# Fitting a two-helix minibinder to a Streptomyces antitoxin

The target, a Streptomyces type II antitoxin of the prevent-host-death family: MPNDALRDPSEHLRLHWGEVLADAAHRGVHREVTRNDRVVAVFVPPDWYATARRTHPAPQPQSWTSRAGREDLTRVLDAVEYEGAHATITRYGRPAAAVVPTAWYESATAASRSDDDSRS

The starting binder, 66 residues long: NKNLTPEERKALKADKLEILAFQLIDIVGKGEEMVKNPGKATKEDILELISMIQDAISHAERIAEI

Backbone model:
């Protein structure tokens, strides 16, 4: 079951931005983002996101350049957590990651691992 | 944490070097796209490239401590 998401506080993402984006874009890493030990968003691989949207309707994602997304990560996370927004982080015109609400993420992954989730 | 066995330390370093390699691939990719478009890089393109390079340098410095 491919659900070995990492979990890191938002400041870790800001400090290790290039690594976080490389992990998502090239290594298929899913990463839950925390504030005060509470998950507020999930960074996901862009190809996984494109596929997941086919079975789980999502609003049009807000587009952020990589530099802007890092500088304004708080705004990105606030929109995702409080407004249910989706975001894409792009580098030279290509998606490097998507940022999605926790509830949407859990719903989008439930069909592939529903039994594991019910036992936790 | 620095309390790894030699085998664990080697594996950690290898994992982090792989990430660094992808960061470098991304940097080269951005540079190639800018060269491919003769309208030239904007200031924003250059600033993003600088940021990517700075991130890679910082990551490499952390790897050197493994």
């Amino acid at each position: 079951m491919p659900n070995d998401a990492l979990r890191d506080p938002s400041e870790h993402l800001r400090l290790h931005w290039g690594e976080v984006l490389a992990d998502a874009a090239h290594r298929g890493v899913h990463r839950e983002v925390t504030r005060n030990d509470r998950v507020v968003a999930v960074f996901v691989p862009p190809d996984w996101y494109a596929t997941a949207r086919r079975t789980h309707p999502a609003p049009q994602p807000q587009s952020w350049t990589s530099r802007a997304g890092r500088e304004d990560l708080t705004r990105v996370l606030d929109a995702v957590e409080y407004e249910g927004a989706h975001a894409t982080i792009t580098r030279y015109g290509r998606p490097a990651a998507a940022v999605v609400p926790t509830a949407w993420y859990e719903s989008a992954t439930a069909a592939s691992r529903s039994d594991d989730d019910s036992r936790s | 944490n620095k309390n790894l066995t030699p085998e664990e330390r080697k594996a950690l370093k290898a994992d982090k070097l792989e990430i660094l390699a992808f960061q470098l691939i991304d940097i080269v990719g951005k540079g190639e796209e800018m060269v491919k478009n003769p309208g030239k890089a904007t200031k924003e393109d250059i600033l993003e490239l600088i940021s990517m390079i700075q991130d890679a340098i910082s990551h490499a410095e952390r790897i050197a401590e493994i």

The site is rich in arginine. On one side, the target presents His16, Gly18, Glu19, His26 and Arg27 in and around a helix. On the other are helical Arg67 and Arg70, with Arg91 on a strand and Tyr92 in a loop.

The binder's first helix lays Ile19, Phe22 and Gln23 against the target, while its Asp15, Glu18 and Asp26 form salt bridges. The second helix adds further bridges through Glu44, Asp55 and Arg62.

All the structures here are computer models, and every binding outcome is a prediction drawn from them. Each mutant is built on the best design so far, called the reference, and compared with it. Swaps always refer to binder residues.

## Around the target's Gly18 and Glu19

How does glutamine in place of both Asp55 and Arg62 compare with the reference? Binding is likely much impaired. In the reference, Asp55 hydrogen-bonds to the backbone of target Gly18 and pairs with target Arg70, while Arg62 engages the target's His16 and Glu19. Neutral glutamine can form neither salt bridge, which may be why the mutant finds no reliable pose.

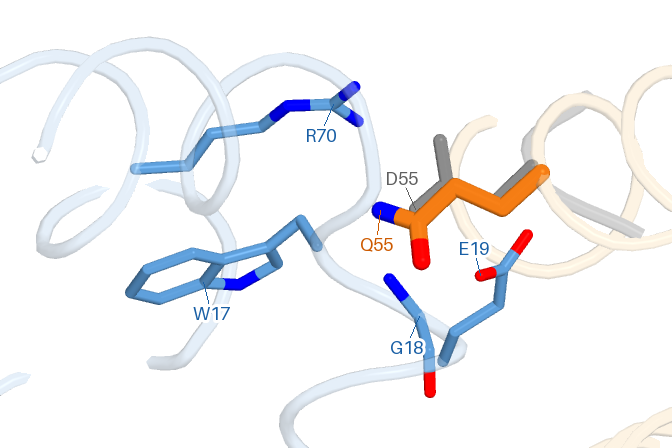
Glutamine in place of Asp55, overlaid on the reference pose near target Gly18, Glu19 and Arg70, with the old side chain gray, the new one orange and target residues blue. Only one of the repeated predictions is pictured each time, with dashes for its possible hydrogen bonds; some don't hold up in repeat predictions, and the text doesn't count them.

Would you expect histidine in place of Gln23, with isoleucine in place of Leu47, to destabilise the complex? Yes, the prediction is a large loss of stability. Gln23 rests against the target's Gly18 and Glu19, and Leu47 against its Arg67. A rigid ring or an earlier branch point could spoil those fits, but the model is too uncertain to show how.

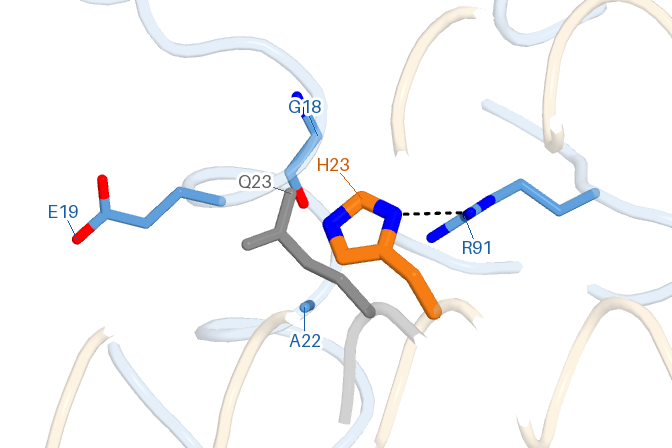
Histidine in place of Gln23, beside target Gly18, Glu19, Ala22 and Arg91.

Does tryptophan in place of Ile19, with arginine in place of His59, make a better binder? No, it is predicted to be far worse, with no clear docking position. Ile19 normally sits between the target's Glu19 and Arg27, where tryptophan may be too bulky. His59 hydrogen-bonds to that same glutamate, so arginine looks a reasonable substitute, yet the pair fares badly.

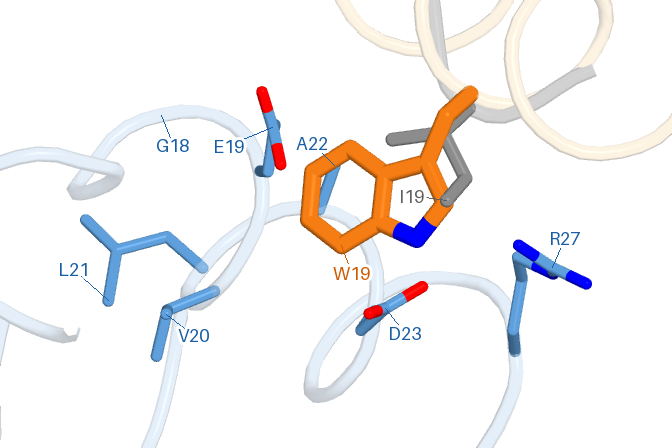
Tryptophan in place of Ile19, overlaid on the reference pose near target Glu19, Ala22, Asp23 and Arg27.

## Along the target's His26 and Arg27

What is the expected effect of proline in place of Phe22 and methionine in place of Glu44? Binding likely suffers badly. The swaps remove a ring that lies against the target's His26 and Arg27, and a salt bridge to its Arg67. Proline also tends to break helices, and no convincing complex emerges.

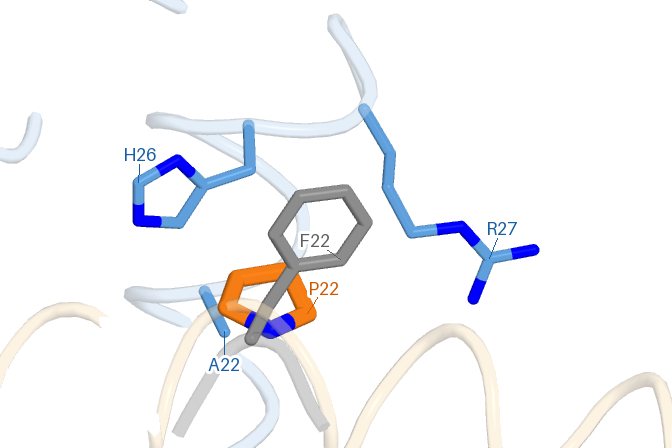
Proline in place of Phe22, overlaid on the reference pose near target His26 and Arg27.

Would methionine in place of Asp26, with lysine in place of Leu47, unsettle the complex? Yes, it is likely to be strongly destabilised. Asp26 hydrogen-bonds to target His26 and pairs with target Arg91, roles methionine cannot fill. Lysine puts a positive charge beside target Arg67. Either could account for the lack of a dependable pose.

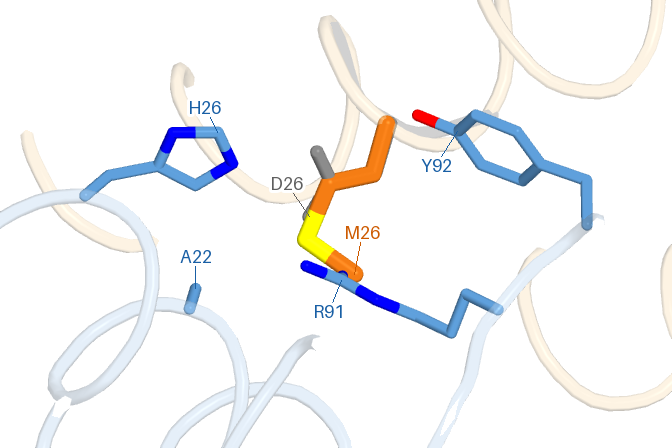
Methionine in place of Asp26, overlaid on the reference pose near target His26, Arg91 and Tyr92.

Is a mutant with histidine in place of Ile19 and glutamine in place of Ser51 an improvement? No, its predicted binding is much poorer, and its placement is uncertain. Ser51 only grazes target Arg70, so it has little contact to lose. A polar ring may be a poor substitute for Ile19 against the target's Glu19 and Arg27, though the effects cannot be separated.

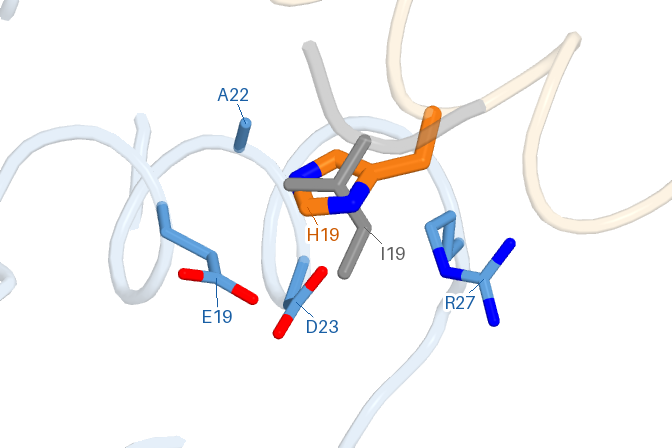
Histidine in place of Ile19, near target Glu19, Asp23 and Arg27.

## The edge at the target's His16

How does glutamine in place of His59, with histidine in place of Arg62, measure up? Binding is likely comparable, so the reference stays. Gln59 keeps the hydrogen bond to target Glu19. His62 loses the arginine's hold on the target's His16 and Glu19, but binder Lys16 now pairs with that glutamate. Arg62 thus seems replaceable, which casts suspicion on the Asp55 swap in the first mutant.

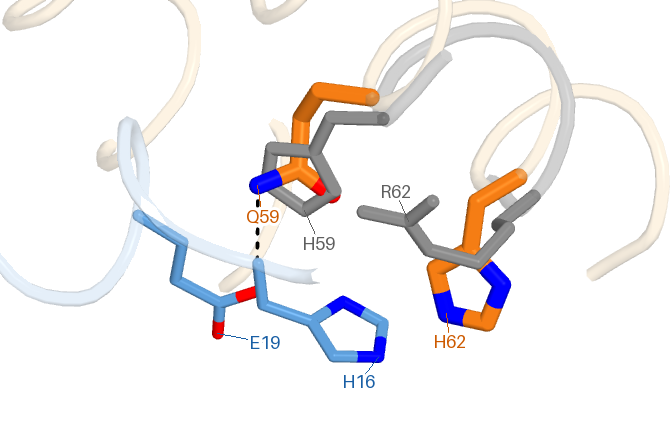
Histidine in place of Arg62 and glutamine in place of His59, with target His16 and Glu19.

## Facing the target's arginines

Should aspartate in place of Phe22, with asparagine in place of Asp55, destabilise the complex? Yes, severely, according to the prediction, which offers no trustworthy pose. Aspartate might complement target Arg27, but it lacks the ring's broad surface. Asparagine keeps the shape of Asp55 while giving up the charge that pairs with target Arg70.

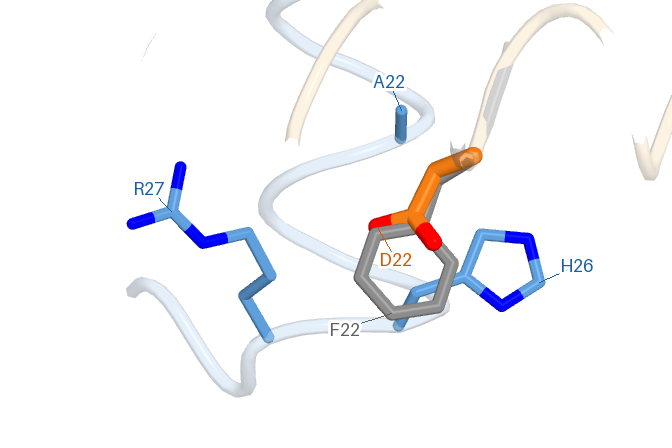
Aspartate in place of Phe22, overlaid on the reference pose near target His26 and Arg27.

Does leucine in place of Ile19, with arginine in place of Glu44, beat the reference? No, it is expected to bind far worse and has no well-defined pose. Leucine is a mild change beside the target's Glu19 and Arg27, although branching can matter. Arginine looks more disruptive, since it would turn an attraction to target Arg67 into repulsion.

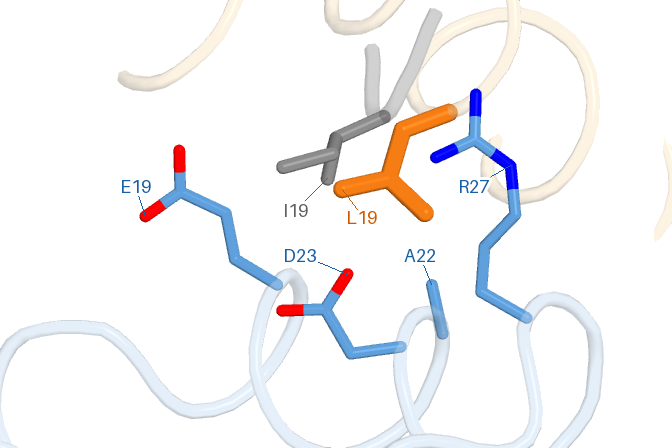
Leucine in place of Ile19, near target Glu19, Ala22 and Arg27.

What should we expect from lysine in place of Glu44 and phenylalanine in place of His59? Binding is likely greatly weakened. Once more the charge facing target Arg67 is reversed, and phenylalanine cannot hydrogen-bond to target Glu19. The model settles on no arrangement that would tell these effects apart.

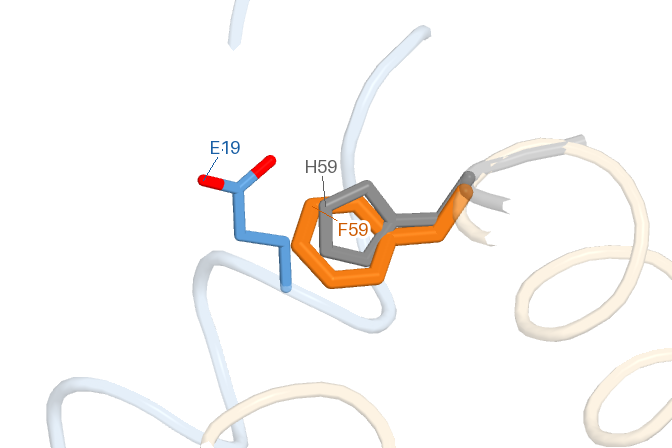
Phenylalanine in place of His59, beside target Glu19.

## Across the target's Gly18 to Arg27 helix

Would tryptophan in place of Glu18, with threonine in place of Gln23, make the complex less stable? Yes, much less in the prediction, with the binder's position left in doubt. Tryptophan gives up a salt bridge to target Arg27. Threonine is short, a poor helix former, and may not reach the target's Gly18 and Glu19 as glutamine does.

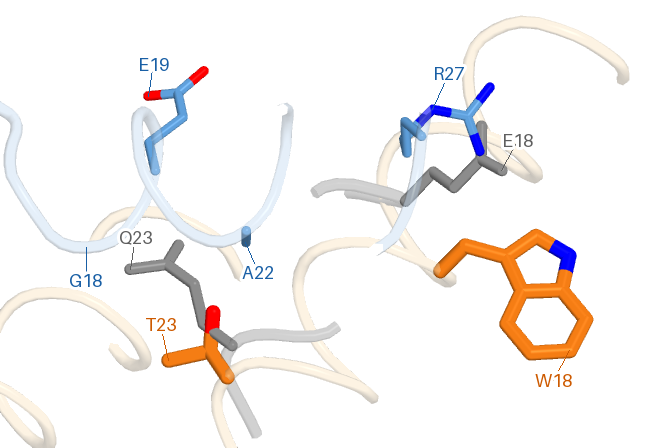
Threonine in place of Gln23 and tryptophan in place of Glu18, near target Gly18, Glu19 and Arg27.

Does methionine in place of Gln23, with leucine in place of His59, make a better binder? Yes, a far better one by prediction, and it becomes the reference. Met23 keeps the contacts with the target's Gly18 and Glu19. Glycine leaves the helix surface exposed, which may suit a long, flexible, nonpolar chain. Leu59 only brushes target Glu19, which pairs with binder Lys16 instead, so the old hydrogen bond appears dispensable. Neither swap can take sole credit.

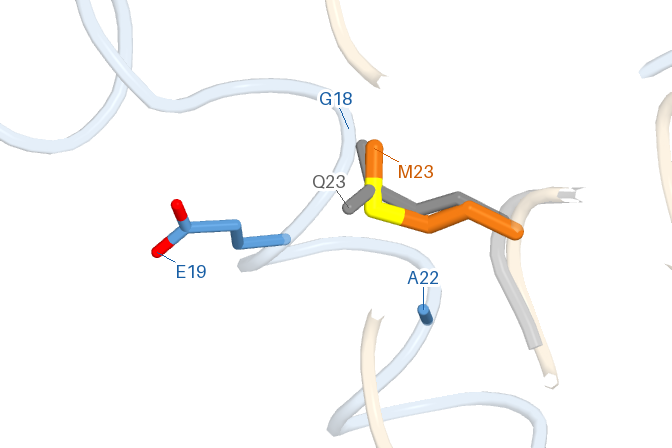
Methionine in place of Gln23, beside target Gly18, Glu19 and Ala22.

How do arginine in place of Lys16 and aspartate in place of Ile19 fare against this new reference? Binding is likely much impaired, and no credible pose remains. Arginine could in principle keep the salt bridge to target Glu19. Aspartate, however, replaces a nonpolar contact with a negative charge beside that glutamate, making it the likelier cause.

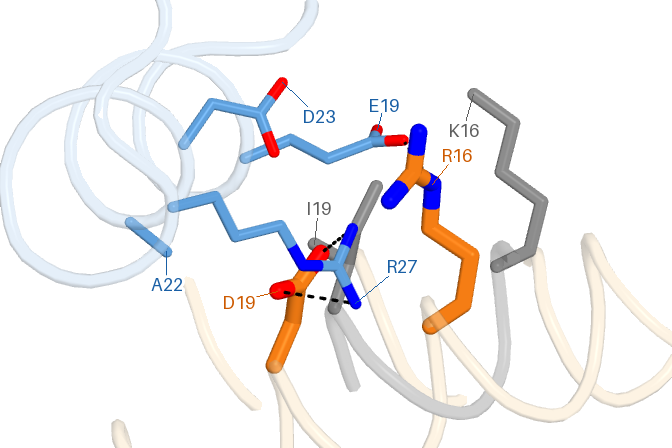
Aspartate in place of Ile19 and arginine in place of Lys16, near target Glu19, Asp23 and Arg27.

Would you expect valine in place of Phe22, with tyrosine in place of Met34, to destabilise the complex? Yes, the predicted loss is large. Val22 touches target His26 but no longer reaches target Arg27, and Tyr34 skims target Tyr92 just as methionine does. Binder Asp15 gains a backbone hydrogen bond to target Arg27, but binder Ile19, Asp26 and Glu33 all lose packing. The smaller side chain at 22 may loosen the whole helix's fit.

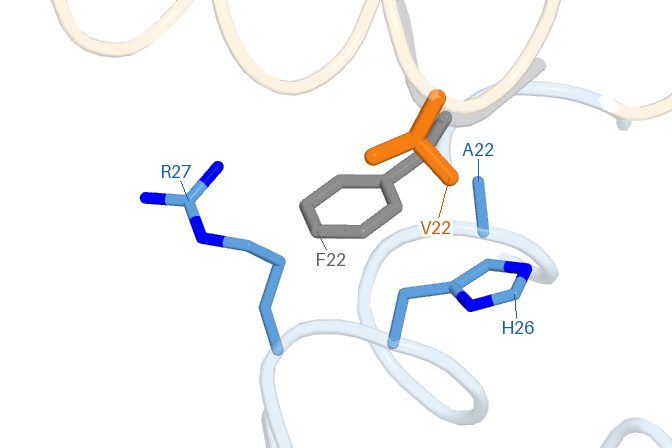
Valine in place of Phe22, near target His26 and Arg27.

## From the target's Arg67 to Tyr92

Is glutamate in place of Ser51 an improvement on the reference? Yes, it is predicted to bind better, and it is carried forward. Serine scarcely reaches the target's Arg67 and Arg70, whereas glutamate lies against both and forms a salt bridge with Arg70. Binder Glu48 also comes into contact with target Arg91. This lone swap earns the credit, probably by supplying both reach and complementary charge.

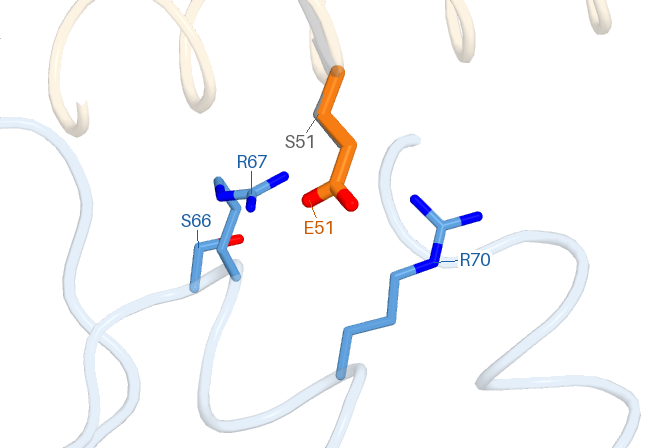
Glutamate in place of Ser51, near target Ser66, Arg67 and Arg70.

What does tyrosine in place of both Glu33 and Met52 do to binding? It is likely about unchanged, and neither swap is kept. Position 33 has no lasting contact before or after. Met52 only grazes target Arg91, while Tyr52 hydrogen-bonds to it and rests against both it and target Gly18. Other contacts appear too, but binder Asp26 loses its packing against target Arg91. Extra contacts need not add up to a gain.

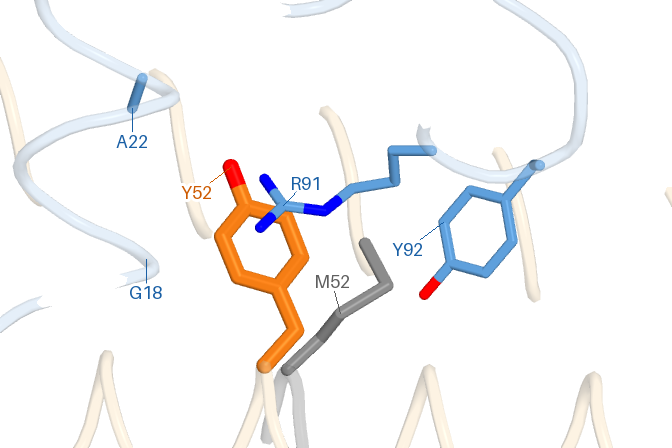
Tyrosine in place of Met52, near target Gly18, Arg91 and Tyr92.

Would phenylalanine in place of Lys30, with asparagine in place of Glu65, destabilise the complex? No, it is likely stabilised, and this mutant becomes the reference. Lys30 touches target Tyr92, but Phe30 covers target Arg91 as well, plausibly helped by an aromatic face and one less positive charge. Binder Asp45 also meets target Tyr92 and binder Asp15 adds a backbone hydrogen bond to target Arg27, though binder Asp26 loses packing against target Arg91. Position 65 makes no steady contact either way, so Phe30 is the likelier contributor, but it is not tested alone.

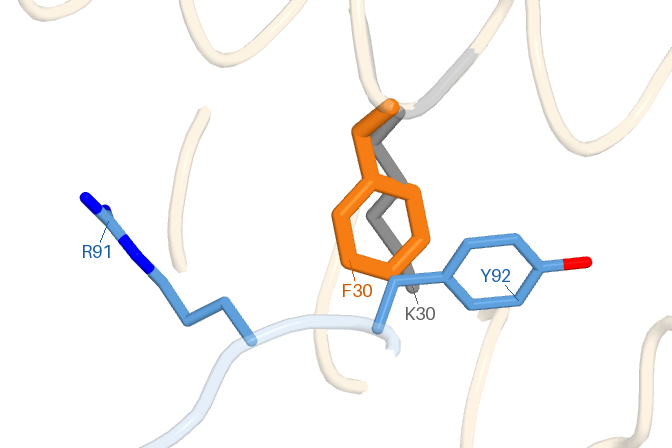
Phenylalanine in place of Lys30, beside target Arg91 and Tyr92.

Does arginine in place of Ala41, with histidine in place of Asp55, make a better binder? No, it is predicted to be far worse. Arg41, in the connecting loop, loses alanine's faint contact with target Tyr92. His55 leans on the target's Trp17 and Gly18, but gives up the backbone hydrogen bond and the salt bridge to target Arg70. Binder Glu51 loses that arginine too, suggesting that Asp55 helps hold the cluster together.

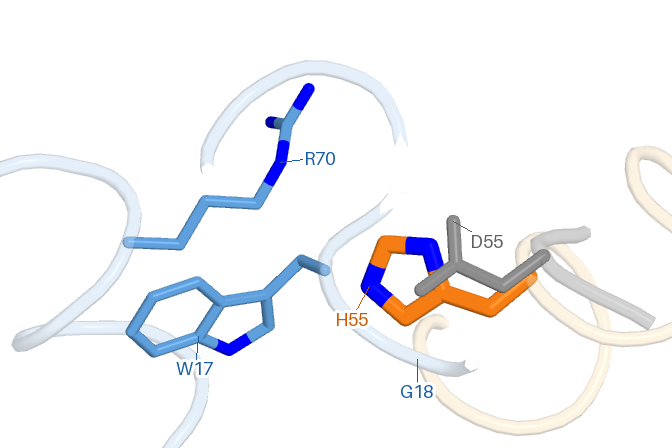
Histidine in place of Asp55, near target Trp17, Gly18 and Arg70.

## The interface as a whole

The best design overall: NKNLTPEERKALKADKLEILAFMLIDIVGFGEEMVKNPGKATKEDILELIEMIQDAISLAERIANI

It carries Met23, Phe30, Glu51, Leu59 and Asn65. Its modelled interface is well defined, and it is predicted to bind far better than the starting design.

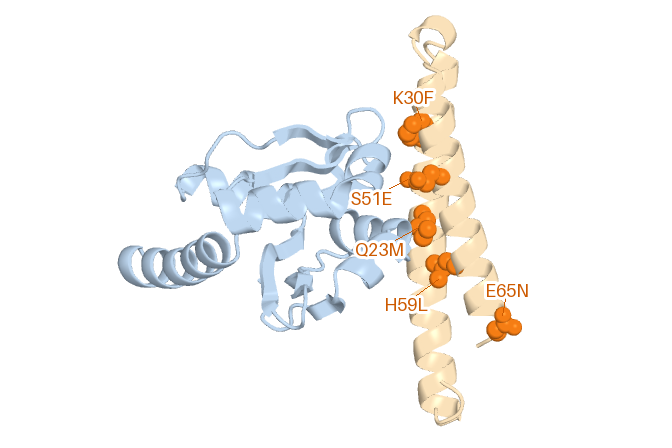
The final complex, with the target pale blue, the binder pale orange and the side chains that differ from the start as orange spheres.

The predictions favor an acidic side chain facing each of the target's interface arginines: Asp15 and Glu18 for Arg27, Asp26 for Arg91, Glu44 for Arg67, and Glu51 and Asp55 for Arg70. Binder Asp55 also hydrogen-bonds to the target's backbone, and every mutant that replaces it fares badly.

Among those charges, they favor nonpolar shapes along the binder's first helix. Ile19 fits between target Glu19 and Arg27, Phe22 spans target His26 and Arg27, Met23 covers target Gly18, and Phe30 meets target Arg91 and Tyr92. Binder Lys16 and Arg62 offer positive charge to target Glu19, although positions 59 and 62 tolerate some change.

The predictions argue against removing the paired acids, putting positive charge near target Arg67, shrinking Phe22, or replacing Ile19 with something bulky or polar. These warnings all come from double swaps, so the blame on any one position remains an inference.